# Mutating a minibinder against a gamma-glutamylcyclotransferase family protein

The target is a gamma-glutamylcyclotransferase family protein from a Leptospiraceae bacterium.

Target sequence: MQRVFVYGTLKRGFRLHHNMREARFLGTGFVDGFAMYRVEWYPAIIETQDQPGRIFGEVFEVNDDTLAILDEVEDRGILYERFTRQVQMLSGLEGTVEALLYVYLDSIEGQERIHTGRFDSPD

Starting binder sequence: MKKIDVVLYMENPDGEIDEYSYQVNDTDLTDDELIAFFKEYAGDPEVFPGPPDDIDEYVNIRLERR

The predicted pose of the binder on its target:
């Protein structure tokens, strides 16, 4: 079992959440040190030291089969790569937990920054 | 990890102030970030046991930490 922090279309009530149907919701939280951008209909985050922000999202427990599905959905190694980072839990679990998250590999040049770090457009 | 009580004071469409109290983990979120969190999750029973049904109808929300 692994923890995954999702901040976009994999969140509950969002377009791709059906890929999480076997995952267990563990709570809400945030990560620091990233900037969020809107890429068409989905968000992308990059790790940055230049005006870093806070990214809000949800933590799930997933098995290996679900993680393989998520890697395919996120086009791992091409569009996104996953890393382990510390998530500060706001509700559900307590404290700070380690979780996998997907970081954008493509250029964000010319994309709109989501300064709130909150992706709230479920469509 | 320490929990805190967060109290929201929210004006309903009739101009009355409703008071809601929630516990969250003690973090360094700003008041605006905590308000945004409640607005996003207020209708979600897995996050907020018993939140108000009509959170989107409230205006002039302010927050105290206790």
């Amino acid at each position: 079992m692994q923890r995954v922090f999702v901040y976009g279309t994999l969140k509950r009530g969002f377009r791709l959440h059906h890929n999480m149907r076997e995952a267990r919701f563990l709570g809400t939280g945030f990560v620091d040190g990233f900037a969020m951008y809107r890429v068409e209909w989905y968000p992308a985050i990059i790790e940055t030291q230049d005006q870093p922000g806070r990214i809000f999202g949800e933590v799930f427990e997933v098995n290996d089969d679900t993680l393989a599905i998520l890697d395919e959905v996120e086009d791992r190694g091409i569009l996104y790569e996953r890393f382990t980072r510390q998530v500060q839990m706001l509700s559900g679990l307590e404290g700070t937990v380690e979780a996998l998250l997907y970081v954008y590999l493509d250029s964000i040049e010319g994309q709109e920054r989501i300064h709130t770090g909150r992706f709230d457009s479920p469509d | 990890m320490k929990k805190i009580d967060v109290v929201l004071y929210m004006e309903n469409p009739d101009g009355e102030i409703d008071e809601y109290s929630y516990q969250v983990n003690d973090t360094d979120l700003t008041d605006d970030e905590l308000i945004a969190f409640f607005k996003e999750y207020a209708g979600d029973p897995e996050v907020f046991p018993g939140p108000p049904d009509d959170i989107d109808e409230y205006v002039n929300i302010r927050l105290e930490r206790r």

All structures here are predictions, and every effect on binding is computed from them rather than measured.

## The first helix and surrounding loops

What does Phe48Leu do in a binder loop, where the phenylalanine makes no lasting contact with the target?

The mutant scores above the starting binder and becomes the best design so far, so Leu48 is carried forward. The leucine has no consistent partner on the target either, and the contacts do not explain the gain.

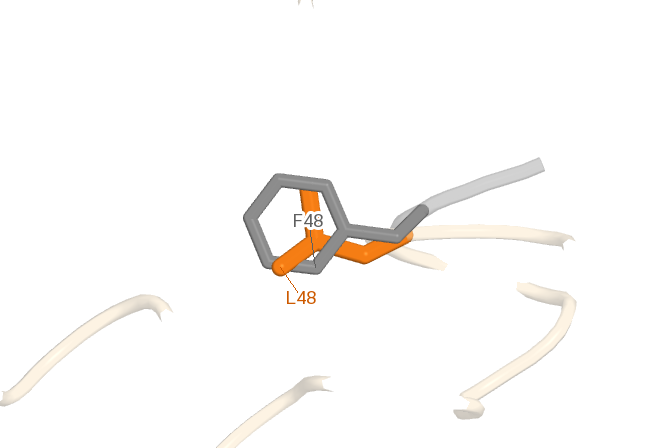
Phe48Leu, with the old side chain gray and the new one orange; target residues, blue in close-ups, are too distant to appear here. These views use one predicted model apiece and draw its polar contacts as dashes; only those that persist from model to model count as bonds in the text.

In the binder's first helix, Phe37 rests against target Thr28 and Leu90, while Glu40 forms salt bridges with target Lys11 and Arg118. What follows from Phe37Ser with Glu40Lys?

Computed binding goes down sharply, and neither mutation is kept. The mutant cannot be placed reliably on the target. Serine removes a large nonpolar surface and lysine brings positive charge toward positive partners, so either could be responsible.

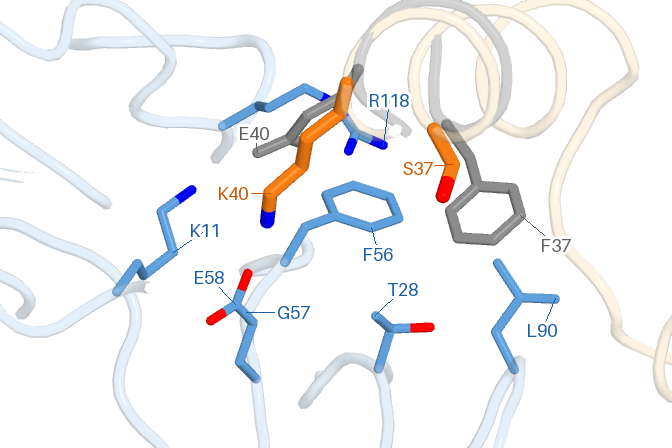
Phe37Ser and Glu40Lys, overlaid on the earlier design's pose, with target Lys11, Thr28, Leu90 and Arg118.

Binder Glu33, in the same helix, forms a salt bridge with target Arg54, leans on target Phe56 and has a backbone hydrogen bond with target Arg118. How does Glu33Ile fare?

The modelled interaction gets weaker, so Glu33 stays. Isoleucine retains only the contact with Phe56, and binder Ala36 also loses its contact with Arg118. Nonpolar packing alone seems unable to replace the glutamate's charge pairing.

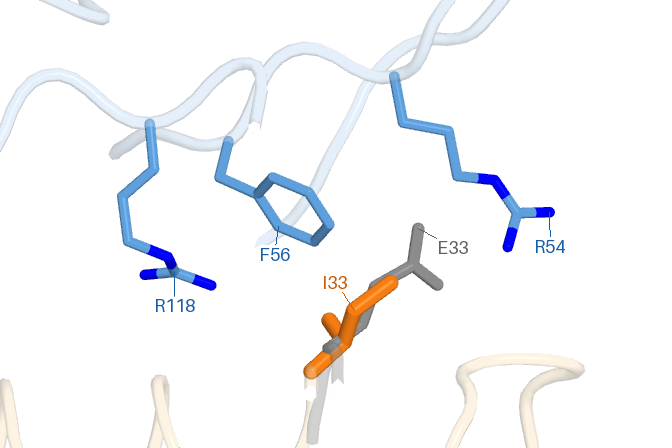
Glu33Ile beside target Arg54, Phe56 and Arg118.

Met1, at the start of the binder, touches target Gly95. Tyr41, in its first helix, lies against target Thr28 and Glu58 and hydrogen bonds to the latter. What happens with Met1Asn and Tyr41Ser?

This mutant scores below the best design so far and is set aside. Asn1 only grazes Gly95, Ser41 has no regular partner, and binder Phe37 loses contact with target Thr28. Losing the tyrosine's ring and far-reaching hydroxyl is a plausible cause, though the two mutations are not tested separately.

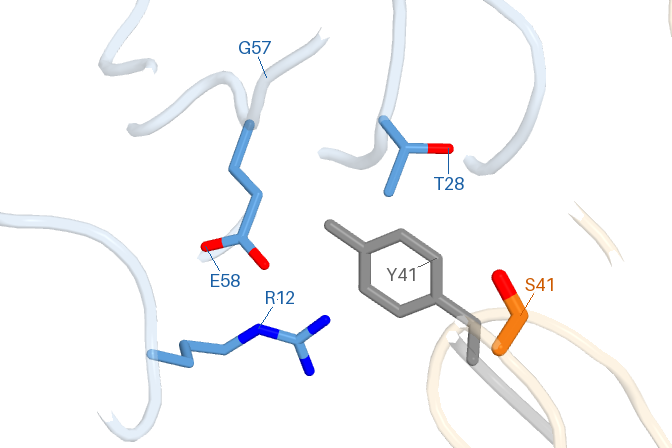
Tyr41Ser with target Arg12, Thr28, Gly57 and Glu58.

## The second strand and the loop after it

Binder Val24, in the second strand, contacts target Leu90, and binder Leu29, in the following loop, sits against target Phe30, Arg54, Phe56 and Leu90. What is the effect of Val24Ile with Leu29Ala?

Computed binding goes up, and both mutations join the best design so far. Ile24 only brushes Leu90, and Ala29 hardly reaches Phe30 and Arg54. Meanwhile binder Asn25 gains contact with target Glu94, and binder Thr27 trades target Phe30 for Leu90. The loop may settle more favorably despite the lost packing, but neither mutation can be credited alone.

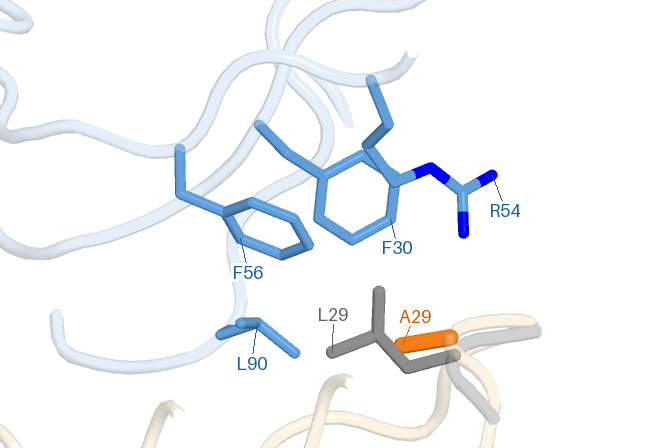
Leu29Ala with target Phe30, Arg54, Phe56 and Leu90.

With binder Thr27 now against target Leu90, and binder Phe37 still against target Thr28 and Leu90, what do Thr27Tyr and Phe37Met do?

The mutant scores far below the best design so far and is dropped. The prediction gives no dependable arrangement of the complex. Tyrosine may be too bulky for the loop, or flexible methionine may replace a flat ring poorly; both alter residues that meet the same target leucine.

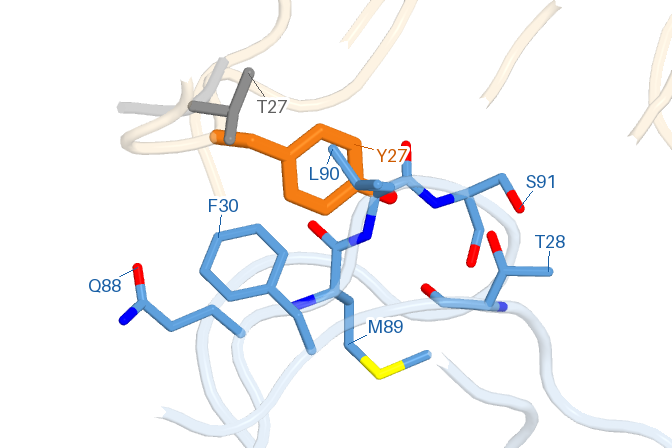
Thr27Tyr, overlaid on the earlier design's pose, near target Phe30, Gln88, Met89 and Leu90.

## Around the end of the first helix

Binder Glu40 pairs with target Lys11 and Arg118, and its neighbor Tyr41 meets target Thr28 and Glu58. How does the design respond to Glu40Met with Tyr41Trp?

The modelled interaction gets much weaker, and the pair is discarded. Met40 touches target Asp120 but forms no salt bridges. Trp41 still covers Thr28 and Glu58 but lacks the hydrogen bond, and binder Asn25 loses contact with target Glu94. This charged patch probably needs matching polar groups as well as bulk.

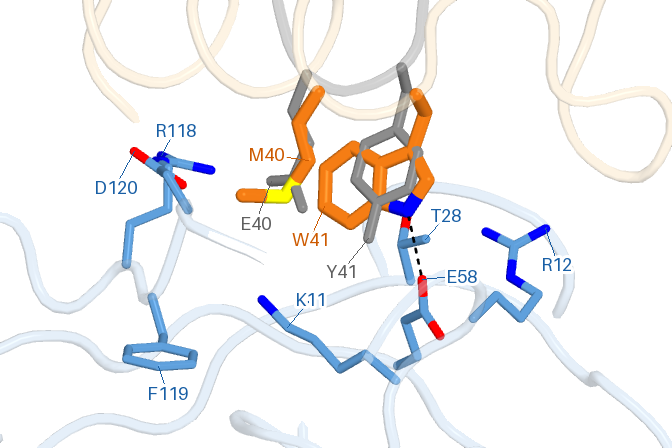
Tyr41Trp and Glu40Met among target Lys11, Thr28, Glu58, Arg118 and Asp120.

Just past the helix, binder Asp44 forms a salt bridge with target Arg12. What if Asp44Gln is combined with Tyr41Thr, which replaces the ring facing target Thr28 and Glu58?

Computed binding goes down steeply, leaving the best design so far unchanged. The mutant's position is too uncertain for its contacts to be read. Threonine is probably too short to stand in for tyrosine, and neutral glutamine cannot form a salt bridge, but their shares of the loss are unknown.

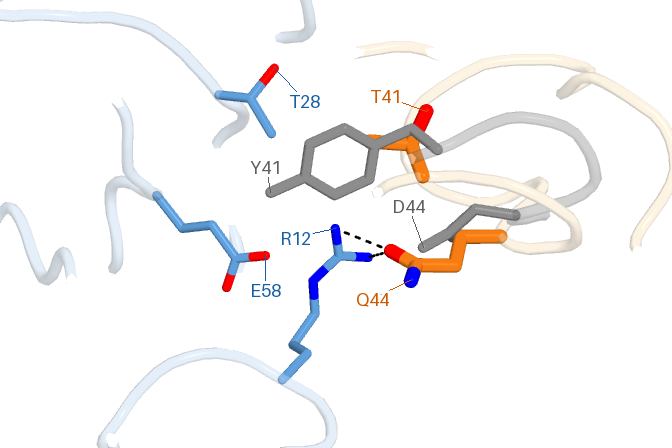
Tyr41Thr and Asp44Gln with target Arg12, Thr28 and Glu58.

## The amino terminus, second strand and first helix

Binder Met1 lies against target Gly95, whereas binder Asp18, in the second strand, has no consistent target partner. Where do Met1Gln and Asp18Glu leave the design?

The mutant scores above the best design so far and takes its place, carrying both mutations forward. Neither Gln1 nor Glu18 stays in touch with the target. The contact with Gly95 therefore looks dispensable, although the contacts offer no reason for the improvement.

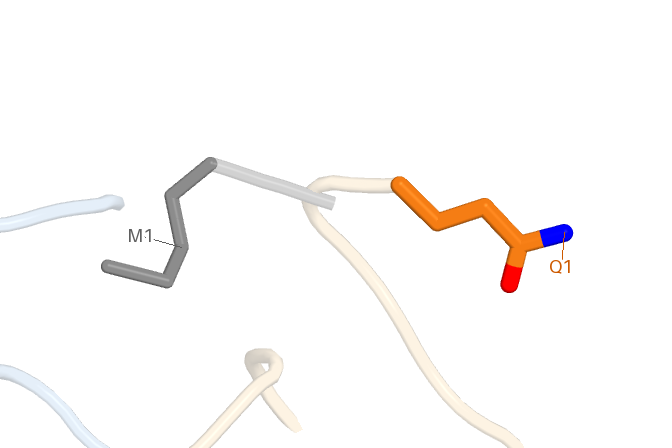
Met1Gln, with the old binder overlaid on the new pose and no target residue near enough to draw.

Binder Ala29 skims target Phe30 and Arg54. Binder Glu40 bridges to target Lys11 and Arg118, while lying near the like-charged target Glu58. What comes of Ala29Arg with Glu40Pro?

The modelled interaction becomes far weaker, and neither change is adopted. No trustworthy binding position emerges. Arginine could be repelled by Arg54, while proline removes the negative charge needed for the salt bridges and may also distort the helix.

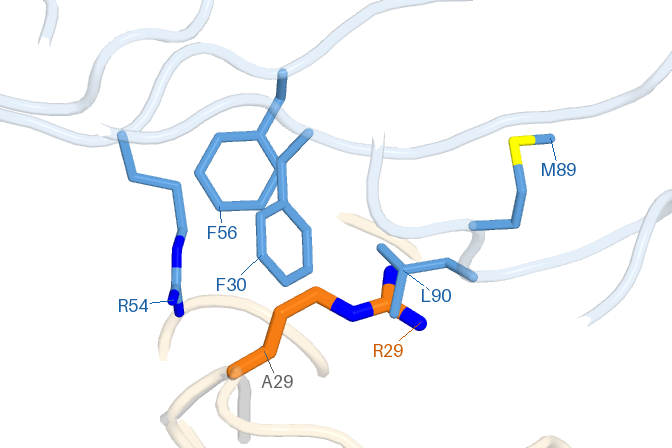
Ala29Arg, overlaid on the earlier design's pose, with target Phe30, Arg54, Phe56 and Leu90.

Asn25, in the binder's second strand, hydrogen bonds to the backbone of target Met89 and Leu93, nestles against target Met89 and Leu90, and bonds backbone to backbone with Leu90. How does Asn25Arg fare alongside Asp44Glu, at the loop position paired with target Arg12?

The mutant scores well below the best design so far and is not retained. Glu44 preserves its salt bridge. Arg25 bonds to the backbone of target Gly92 and Leu93 and touches target Glu94, giving up Met89 and Leu90. Binder Lys3 loses its packing and salt bridge with Glu94, and binder Glu46 leaves target Phe25. The disturbed strand contacts look the likelier cause, though that is an inference.

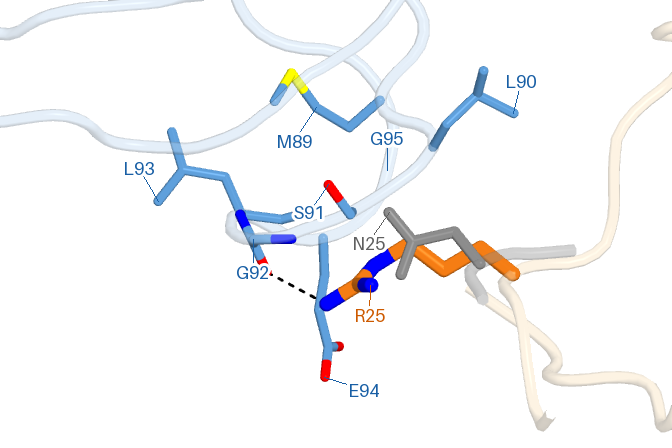
Asn25Arg beside the target stretch from Met89 to Gly95.

Binder Asp28, in the loop, and Glu33, in the helix, both form salt bridges with target Arg54; Glu33 also meets target Phe56 and Arg118. What is the result of Asp28Ser with Glu33Asn?

Computed binding goes down, so both acids remain. Ser28 makes side-chain and backbone hydrogen bonds with target Arg54 and Gln88. Asn33 hydrogen bonds to Arg54 and still touches Phe56, but loses the bond with Arg118, and binder Ala29 settles against target Phe30. Neutral hydrogen bonds apparently do not make up for charge pairing at Arg54.

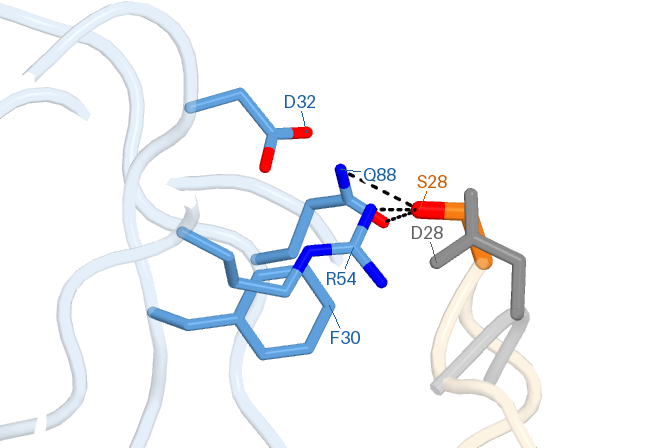
Asp28Ser with target Phe30, Asp32, Arg54 and Gln88.

Binder Val47, in the loop beyond the helix, rests on target Phe25 and Thr28. What does Val47Asn do together with Glu33Trp, at the helix position facing target Arg54, Phe56 and Arg118?

The modelled interaction gets a great deal weaker, and the mutant is left behind. Its placement on the target is unreliable. Tryptophan removes a charge and may crowd the site, while polar asparagine may be a poor neighbor for the ring of Phe25.

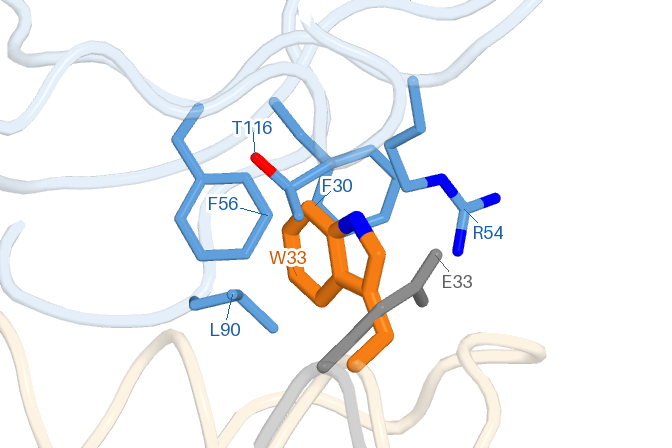
Glu33Trp among target Phe30, Arg54, Phe56, Leu90 and Thr116.

Ile24, in the binder's second strand, makes only glancing contact with target Leu90. What changes with Ile24Phe?

This mutant scores below the best design so far, and Ile24 stays. The phenylalanine does make fuller contact with Leu90, so the contacts do not account for the decline. One possibility is that beta-branched side chains, such as valine and isoleucine, suit this strand better.

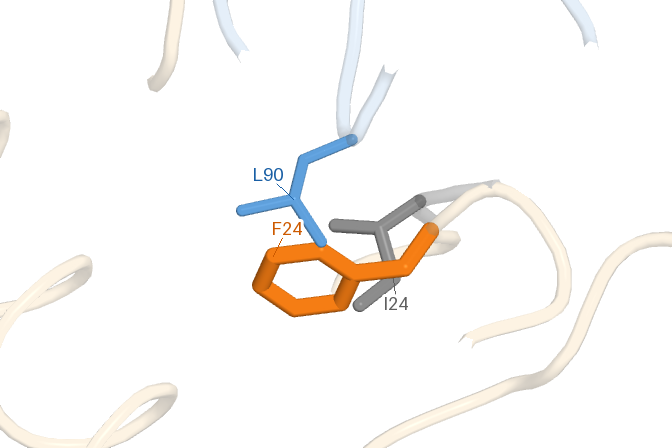
Ile24Phe next to target Leu90.

Binder Asn25 is hydrogen bonded to the target backbone at Met89, Leu90 and Leu93, and binder Phe37 covers target Thr28 and Leu90. How do Asn25Pro and Phe37Met affect the complex?

Computed binding goes down by a wide margin, and both are rejected. Pro25 touches target Met89, Leu90 and Glu94 without hydrogen bonding. Met37 keeps Leu90 but loses Thr28, and binder Gln1 gains contact with Glu94. Proline lacks both a side-chain amide and a backbone NH, which probably matters, though the lost ring at position 37 may contribute.

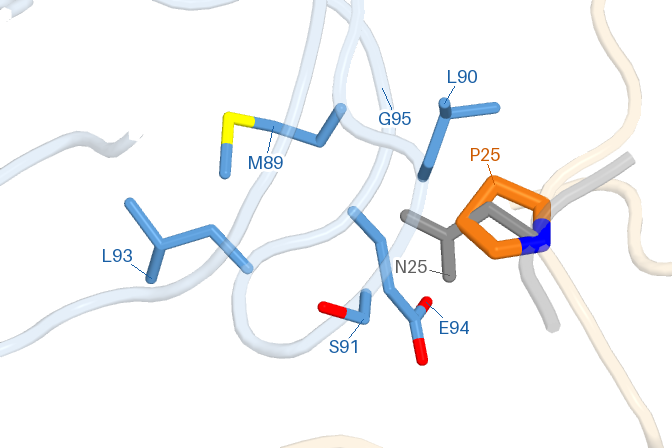
Asn25Pro with target Met89, Leu90, Leu93 and Glu94.

Binder Glu33 engages target Arg54, Phe56 and Arg118, while binder Tyr41 engages target Thr28 and Glu58. What happens to this helix face with Glu33Tyr and Tyr41His?

The mutant scores far below the best design so far and is not carried forward. The prediction does not settle on a credible complex. Tyrosine cannot supply the charge that pairs with Arg54, and the shorter histidine may not reach Glu58; either could underlie the loss.

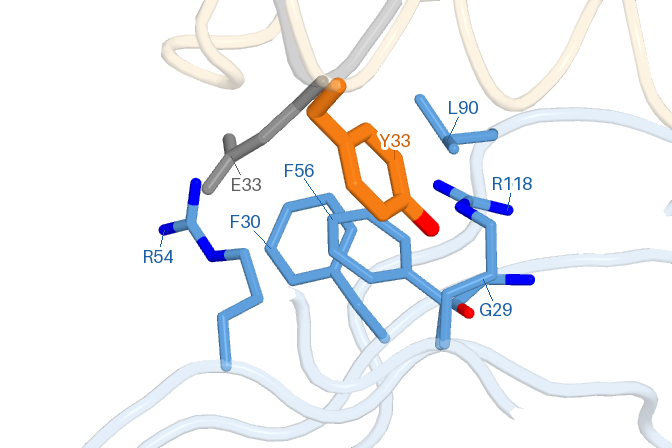
Glu33Tyr, overlaid on the earlier design's pose, with target Phe30, Arg54, Phe56 and Arg118.

## The whole interface

The best design overall carries Met1Gln, Asp18Glu, Val24Ile, Leu29Ala and Phe48Leu. It scores far above the starting binder, and its interface is predicted with confidence.

Final sequence: QKKIDVVLYMENPDGEIEEYSYQINDTDATDDELIAFFKEYAGDPEVLPGPPDDIDEYVNIRLERR

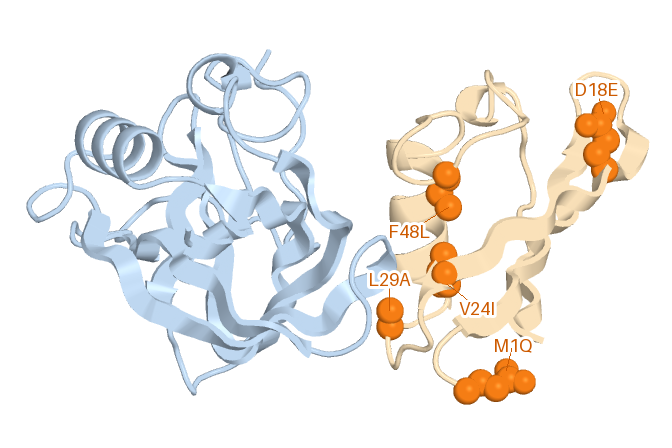
The final complex, with the target pale blue, the binder pale orange and side chains that differ from the start as orange spheres.

What does this target want from a binder?

The predictions favor acidic side chains facing its basic ones: binder Asp28 and Glu33 at target Arg54, binder Glu40 at target Lys11 and Arg118, and binder Asp44 at target Arg12. Binder Lys3 supplies the reverse pairing with target Glu94. They also favor aromatic rings on the helix, with binder Phe37 over target Thr28 and Leu90 and binder Tyr41 hydrogen bonded to target Glu58. On the strand, the small amide of binder Asn25 suits the target backbone at Met89 and Leu93.

The predictions argue against neutralizing or reversing those acids, replacing the rings, placing proline at binder positions 25 or 40, or adding bulk at 24, 27 or 29. Much of that evidence comes from paired mutations, and only the losses from Glu33Ile and Ile24Phe are isolated. The computed gains all preserve the central polar and aromatic residues while introducing side chains that touch the target lightly or not at all.